Student: The target is a cupin type-2 domain-containing protein from the Cyanobacteriota/Melainabacteria group.

Target sequence: MKRNVNYLLIAALCWTGLAAGAAAEPASVAAQRAAGPSAHQISQQIEYQAERPAKKVLFATPHYELILFAFDKGQNLPEHTEPFAAYVQLLEGEGILTLAGREIPLKAGEGFSLPADIPHGIKAPGRFKMLLLKQAGGH

Starting nanobody, numbered sequentially: QVQLQESGGGLVQAGGSLRLSCAASGNTSSIYFMGWYRQAPGKEREFVAGIIDGSTFYADSVKGRFTISRDNAKNTVYLQMNSLKPEDTAVYYCAAGAVNSRPLYWGQGTQVTVSS

Predicted complex (target, then binder):
Amino acid sequence: MKRNVNYLLIAALCWTGLAAGAAAEPASVAAQRAAGPSAHQISQQIEYQAERPAKKVLFATPHYELILFAFDKGQNLPEHTEPFAAYVQLLEGEGILTLAGREIPLKAGEGFSLPADIPHGIKAPGRFKMLLLKQAGGH
Amino acid sequence: QVQLQESGGGLVQAGGSLRLSCAASGNTSSIYFMGWYRQAPGKEREFVAGIIDGSTFYADSVKGRFTISRDNAKNTVYLQMNSLKPEDTAVYYCAAGAVNSRPLYWGQGTQVTVSS
């Protein structure tokens, strides 16, 4: 009956709504419980990747995009400009926002309002994740 | 909501100085950024200098020659331009960023011409 194990659980993945509070549940069981709308740890919605910073659009409307980024160590972005303003907030780790050549260190929980058309970039001396709110591109 | 008025442009010889002013009016309490951009003929508009929460920022091409400052009581930002070069010839635009706003607010521009 590996199913309830099911997911085999590989056993790995089992669903227990009732025992959820029992807490000592395996990580695979926790993954199987995400059945409906719920609050999320935003930083866990994206994983670091080796070749370039990871990017995931969390939410988009005609007016704005909310984007999650993960920068592994050394995944720098050289300075560039964007035609729209953005808000940056670090979620975990520590990163460096460069702004017209000036370095602005950011820690988890810190944010920065980035004006349109100012040169900016990223330095990643260690890994970090950040949230970006920007005006929807070009339209 | 926010109106910007530039002044102080003109014609100046290379090596000379000019001081630009930009006064903001309207809903100024939400302004977190004021700055200067410039656009030379046939080129894209580029950042020159700005103030965000009291900190100043400069494009590499103007560092050491230009100084931005702000009079908070008057919601006015100034650009002192020293050691001007012909490459500084452009229309200079004042810009402001407001909290919860979309794009920057822009002034009408003021011409700066630096002759050899």
């Amino acid at each position: 009956m590996k199913r309830n194990v099911n997911y085999l659980l590989i056993a790995a993945l089992c669903w227990t709504g009732l025992a959820a509070g029992a807490a000592a549940e395996p990580a695979s069981v926790a993954a199987q419980r995400a059945a409906g709308p719920s609050a999320h740890q935003i930083s866990q919605q994206i994983e670091y990747q080796a070749e370039r910073p990871a990017k995931k659009v969390l939410f988009a409307t005609p007016h704005y995009e909310l984007i999650l980024f993960a920068f592994d160590k050394g995944q720098n972005l050289p300075e560039h400009t964007e035609p729209f303003a953005a808000y940056v907030q670090l979620l975990e780790g520590e990163g460096i926002l460069t702004l017209a050549g000036r370095e602005i260190p950011l820690k988890a929980g810190e944010g920065f309002s980035l004006p349109a058309d100012i040169p900016h970039g990223i330095k990643a001396p260690g890994r970090f994740k950040m949230l970006l709110l920007k005006q929807a591109g070009g339209h | 909501q926010v109106q910007l008025q530039e002044s102080g442009g003109g014609l100046v010889q290379a090596g000379g100085s000019l001081r630009l002013s930009c006064a903001a009016s309207g809903n100024t309490s939400s302004i977190y950024f004021m700055g200067w951009y410039r656009q030379a003929p046939g080129k894209e508009r580029e950042f020159v200098a700005g103030i965000i929460d009291g900190s100043t920022f400069y494009a590499d091409s103007v560092k050491g020659r230009f100084t931005i400052s702000r009079d908070n009581a008057k919601n006015t930002v100034y650009l002192q331009m020293n050691s001007l070069k012909p490459e500084d010839t452009a229309v200079y635009y004042c810009a402001a960023g407001a909290v919860n706003s979309r794009p920057l607010y822009w002034g009408q521009g003021t011409q700066v011409t630096v002759s050899s």

Tutor: Every structure and effect here comes from a computed prediction of the interface, not from a measurement.

Student: What does S55A+L104Q do to the nanobody?

Tutor: Predicted affinity is lower. Originally, S55 in CDR2 grazes target R102, and L104 in CDR3 rests against target A116. The mutant has no reliable modelled position on the target, so its contacts are unknown and neither change can be singled out.

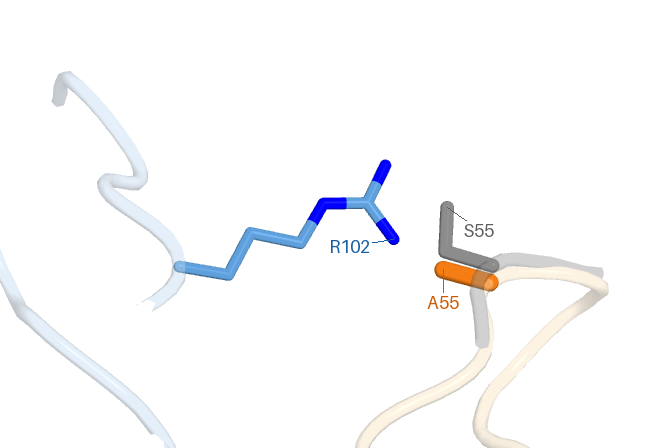
S55A near target R102, with the old side chain in gray, the new one in orange and the target in blue. The close-ups each come from a single predicted structure, whose polar contacts are dashed; the text goes by what most predictions agree on, which may be fewer bonds.

Student: What about F33Q+Y58I?

Tutor: It also underperforms the starting design in silico. F33 in CDR1 lies against target P115, while Y58 in CDR2 only brushes target A100. Aromatic rings stack well on proline, so losing that pairing may hurt, but the mutant's placement is too uncertain to tell.

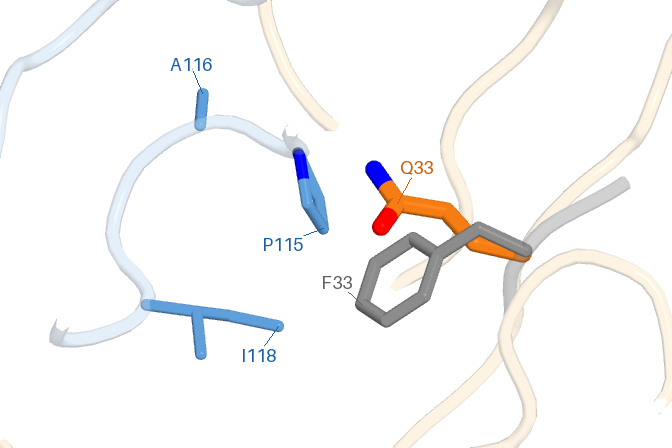
F33Q beside target P115, A116 and I118.

Student: And F33L+P103F?

Tutor: Predicted binding is weaker. Leucine keeps a hydrophobic group where F33 meets target P115, but loses the flat ring. P103F replaces a rigid CDR3 residue that skims target Q135. With no dependable model of the complex, either could be responsible.

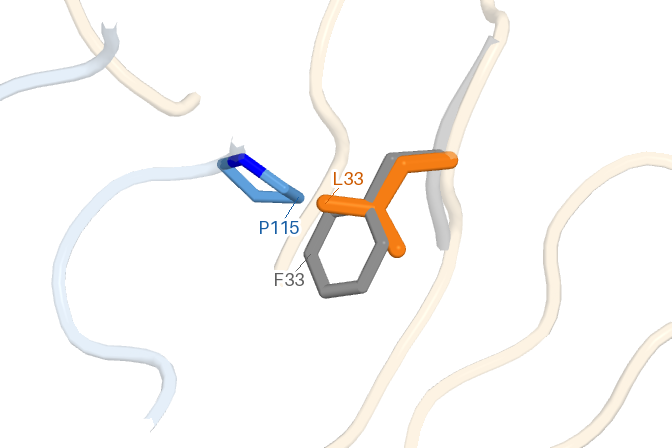
F33L near target P115, overlaid on the earlier design's pose.

Student: How does Y32F fare alone?

Tutor: It is predicted to bind more weakly. Y32 in CDR1 sits against target S113, and the mutant cannot be placed reliably. Only the hydroxyl is removed, which suggests it matters, though the starting contacts show no hydrogen bond to explain why.

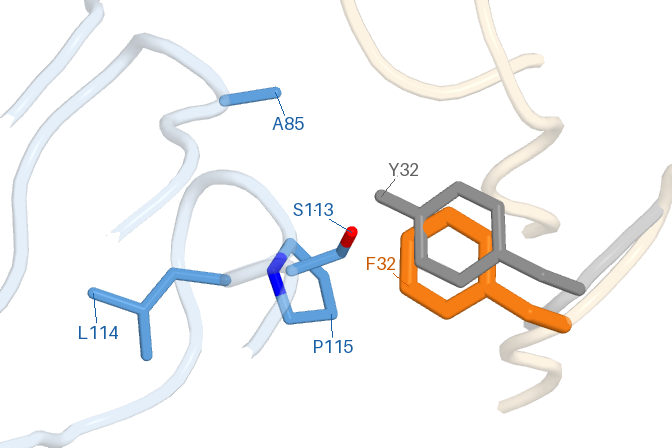
Y32F among target A85, S113, L114 and P115.

Student: And Y32N at the same position?

Tutor: Predicted affinity is again lower, so the starting design stays. Asparagine is polar but lacks the broad ring that meets target S113, and its new contacts are uncertain. Together with Y32F, this suggests the position benefits from both ring and hydroxyl.

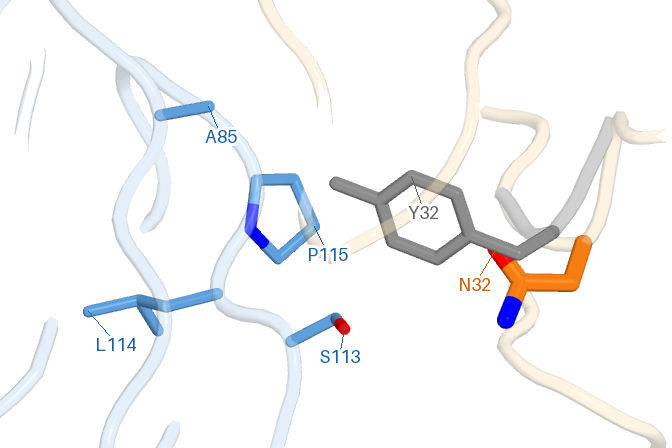
Y32N overlaid on the earlier design's pose, near target A85, S113, L114 and P115.

Student: What happens with F33T+I52L?

Tutor: This mutant underperforms in silico. Binder F33 and I52, in CDR2, both touch target P115, and I52 also meets target F112. Shrinking one side chain and rebranching the other could spoil that hydrophobic fit, although no trustworthy pose emerges to confirm it.

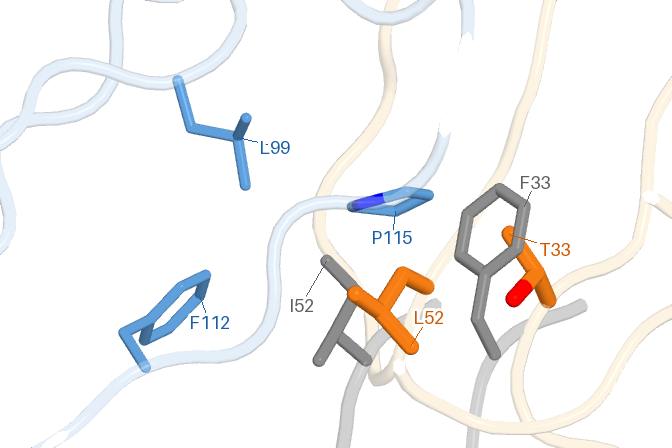
F33T+I52L with target L99, F112 and P115.

Student: What about L104N?

Tutor: Predicted binding is stronger, making this the best design so far. Leucine simply rests on target A116, whereas asparagine hydrogen-bonds to the A116 backbone and to target D117. The binder's framework Y37 also shifts its hydrogen bond from the backbone of A116 to that of D117. A short amide seems to suit this loop's polar groups.

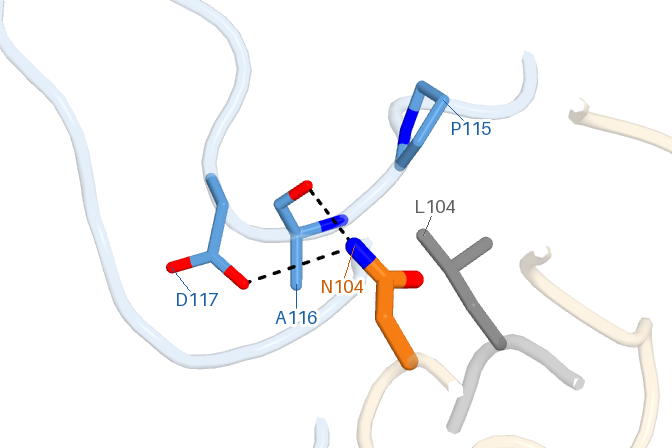
L104N beside target P115, A116 and D117.

Student: Keeping L104N, what does Y32F+F57M do?

Tutor: Predicted affinity is far lower, with no reliable pose. In the best design so far, Y32 touches target S113 and P115, and F57 in CDR2 covers target L99, R102 and I104. Flexible methionine may cover that patch poorly, but Y32F is already unfavorable alone, so the share due to F57M is unclear.

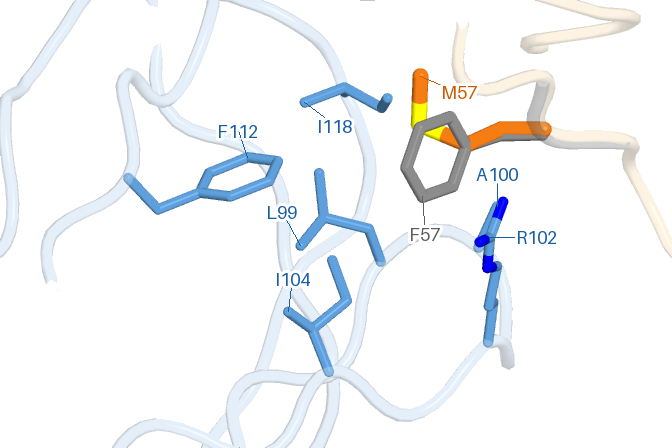
F57M overlaid on the earlier design's pose, near target L99, R102 and I104.

Student: And S55D+P103K?

Tutor: It is predicted to bind far more tightly and becomes the best design so far. Where serine hardly reaches target R102, D55 lies against it and forms a salt bridge, pairing opposite charges. Binder position 103 trades proline's contact with target H139 for lysine's with target F84.

The binder's own R102 also gains a backbone-to-backbone hydrogen bond with target A85 and contact with target A136, while framework W106 meets target D117. Removing proline may let CDR3 settle differently, but the two changes share the credit.

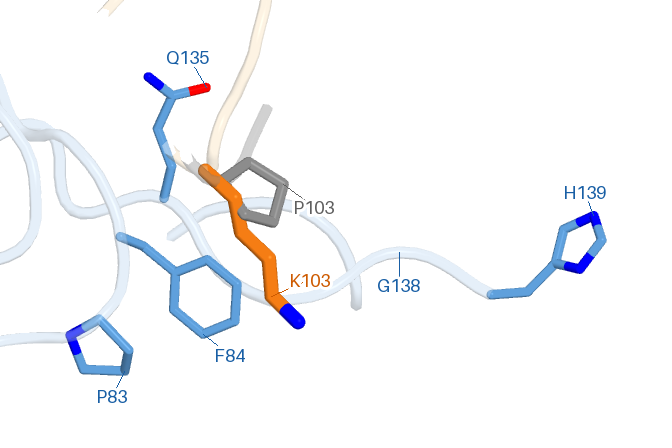
P103K among target P83, F84, Q135, G138 and H139.

Student: With those carried forward, how does Y32E+F57K fare?

Tutor: Predicted binding is much weaker. Charged chains replace the rings lying on target S113 and P115 and on target L99, R102 and I104. That plausibly sacrifices hydrophobic contact, and lysine could be repelled by target R102, but the mutant's arrangement is unresolved.

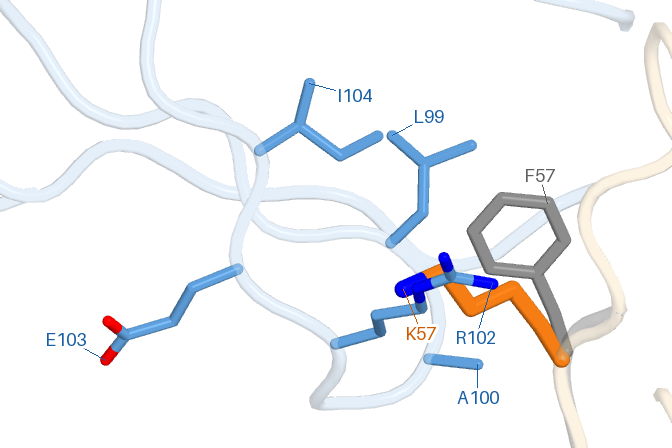
F57K overlaid on the earlier design's pose, near target L99, R102, E103 and I104.

Student: What does F33L do by itself?

Tutor: It underperforms the best design so far by a wide margin in silico. Leucine touches target I118 instead of P115. Other contacts disappear too: binder Y32 with target S113, binder I52 with target F112, and binder R102 with target A136. The ring on P115 appears to help seat the surrounding interface.

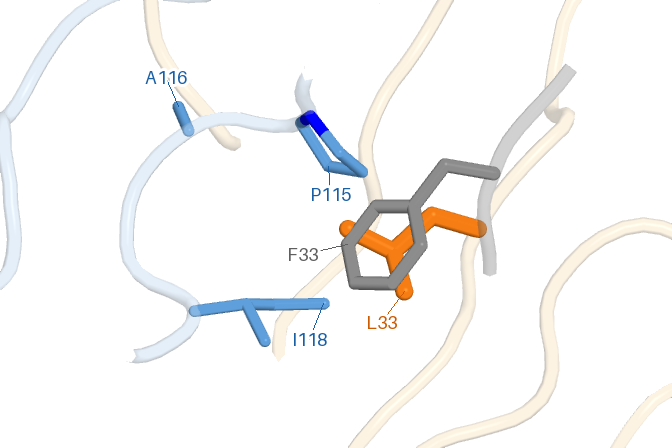
F33L beside target P115, A116 and I118.

Student: And Y32R+R102G?

Tutor: Predicted affinity is much lower, and no clear binding mode emerges. Y32R removes the ring next to target S113 and P115. Binder R102, in CDR3, lies along target F84, Q135, A136 and G137. Glycine could in principle keep its backbone bond to target A85, but offers no side chain and may loosen the loop.

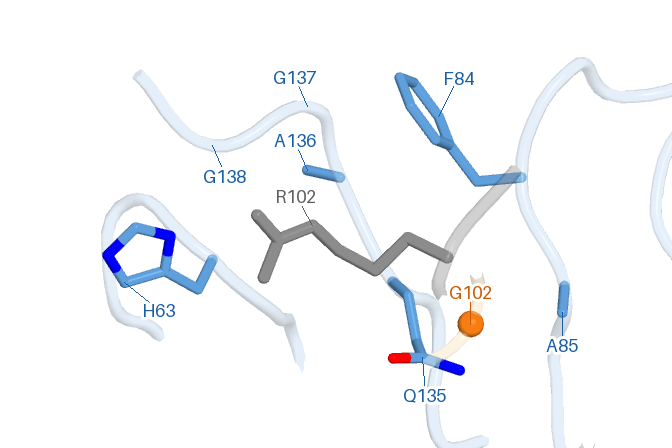
Binder R102G overlaid on the earlier design's pose, near target F84, A85, Q135, A136 and G137.

Student: What about Y32W+N104K?

Tutor: This one is predicted to bind far more weakly. Tryptophan may be too bulky beside target S113 and P115. Lysine might seem a natural partner for target D117, but probably cannot reproduce asparagine's hydrogen bonds to it and the A116 backbone. Without a dependable pose, both explanations stay tentative.

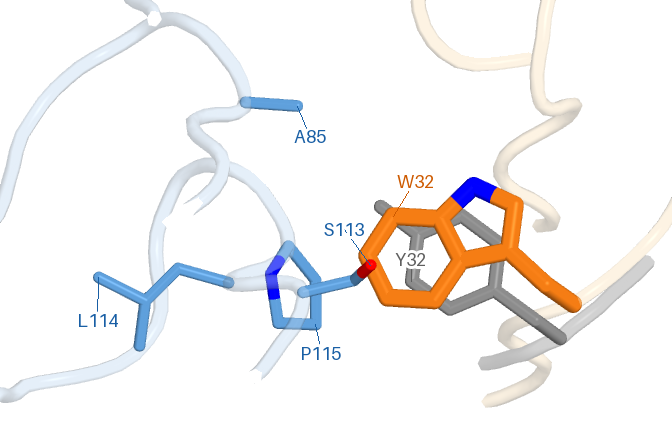
Y32W among target A85, S113, L114 and P115.

Student: How does N104Q compare?

Tutor: Predicted binding is far weaker, and the mutant's placement is uncertain. Glutamine carries the same amide one carbon farther out. The likely lesson is that the hydrogen bonds to target A116 and D117 depend on reach as well as chemistry.

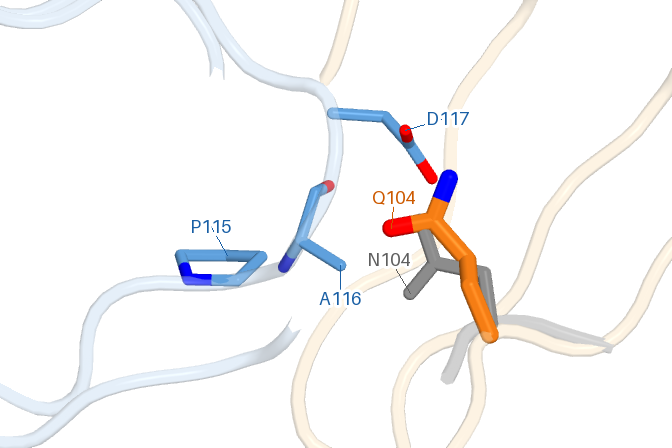
N104Q overlaid on the earlier design's pose, beside target P115, A116 and D117.

Student: And D55E?

Tutor: Predicted affinity is essentially unchanged, so D55 stays. Glutamate keeps both the close contact and the salt bridge with target R102. Here an extra carbon is tolerated, perhaps because the long, flexible arginine can adjust.

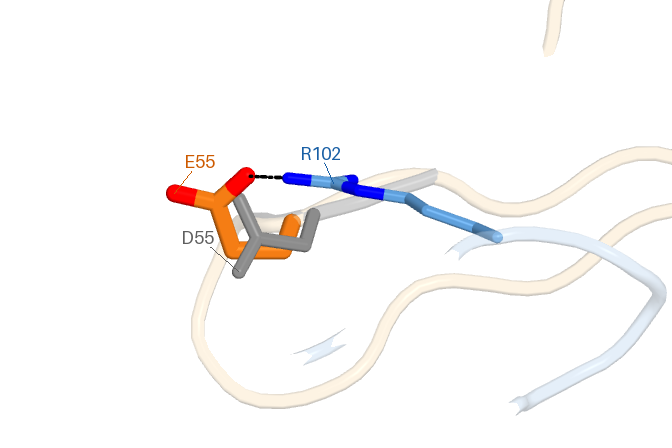
D55E beside target R102.

Student: What happens with F33Y+F57Y?

Tutor: It outperforms the best design so far in silico, and both changes are kept. Y33 stays on target P115, while Y57 retains target L99, R102 and I104 and also reaches I118. Binder R102 loses contact with target A136. Keeping both rings while extending their reach may explain the gain, but neither change is tested alone.

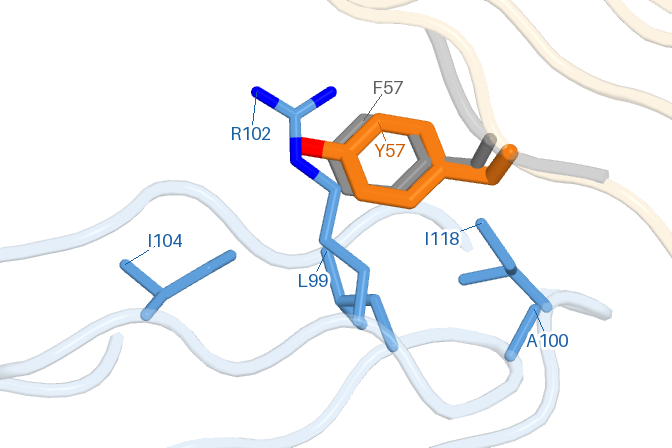
F57Y among target L99, A100, R102, I104 and I118.

Student: Which design comes out best overall?

Tutor: The one carrying F33Y+S55D+F57Y+P103K+L104N. Its predicted binding is far stronger than the starting design's, and its interface is modelled with confidence.

Its sequence is: QVQLQESGGGLVQAGGSLRLSCAASGNTSSIYYMGWYRQAPGKEREFVAGIIDGDTYYADSVKGRFTISRDNAKNTVYLQMNSLKPEDTAVYYCAAGAVNSRKNYWGQGTQVTVSS

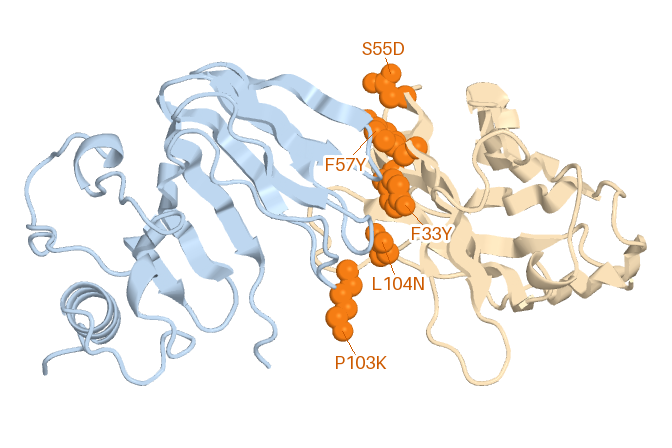
The whole final complex, with the target in pale blue, the binder in pale orange and side chains that differ from the start as orange spheres.

Student: So what does this target want from a binder?

Tutor: The predictions favor an aromatic, hydrophobic center. That means tyrosine at binder position 32 against target S113 and P115, a ring at 33 on P115, and another at 57 over target L99, R102, I104 and I118, with tyrosines at 33 and 57 the best pairing tried. Binder I52 adds contact with target F112 and P115, and framework F47 with target A100, I118 and P119.

Around that center, they favor well-matched polar groups: asparagine at 104 for target A116 and D117, supported by binder Y37 and W106, and either acidic residue at 55 for target R102. In CDR3, binder R102 and K103 lie against target F84, though the benefit of K103 is seen only together with D55.

They argue against replacing Y32, even with phenylalanine, giving up the ring at 33, or lengthening N104. Removing the ring at 57 or the side chain of binder R102 also looks risky, although those changes only appear alongside a change at Y32.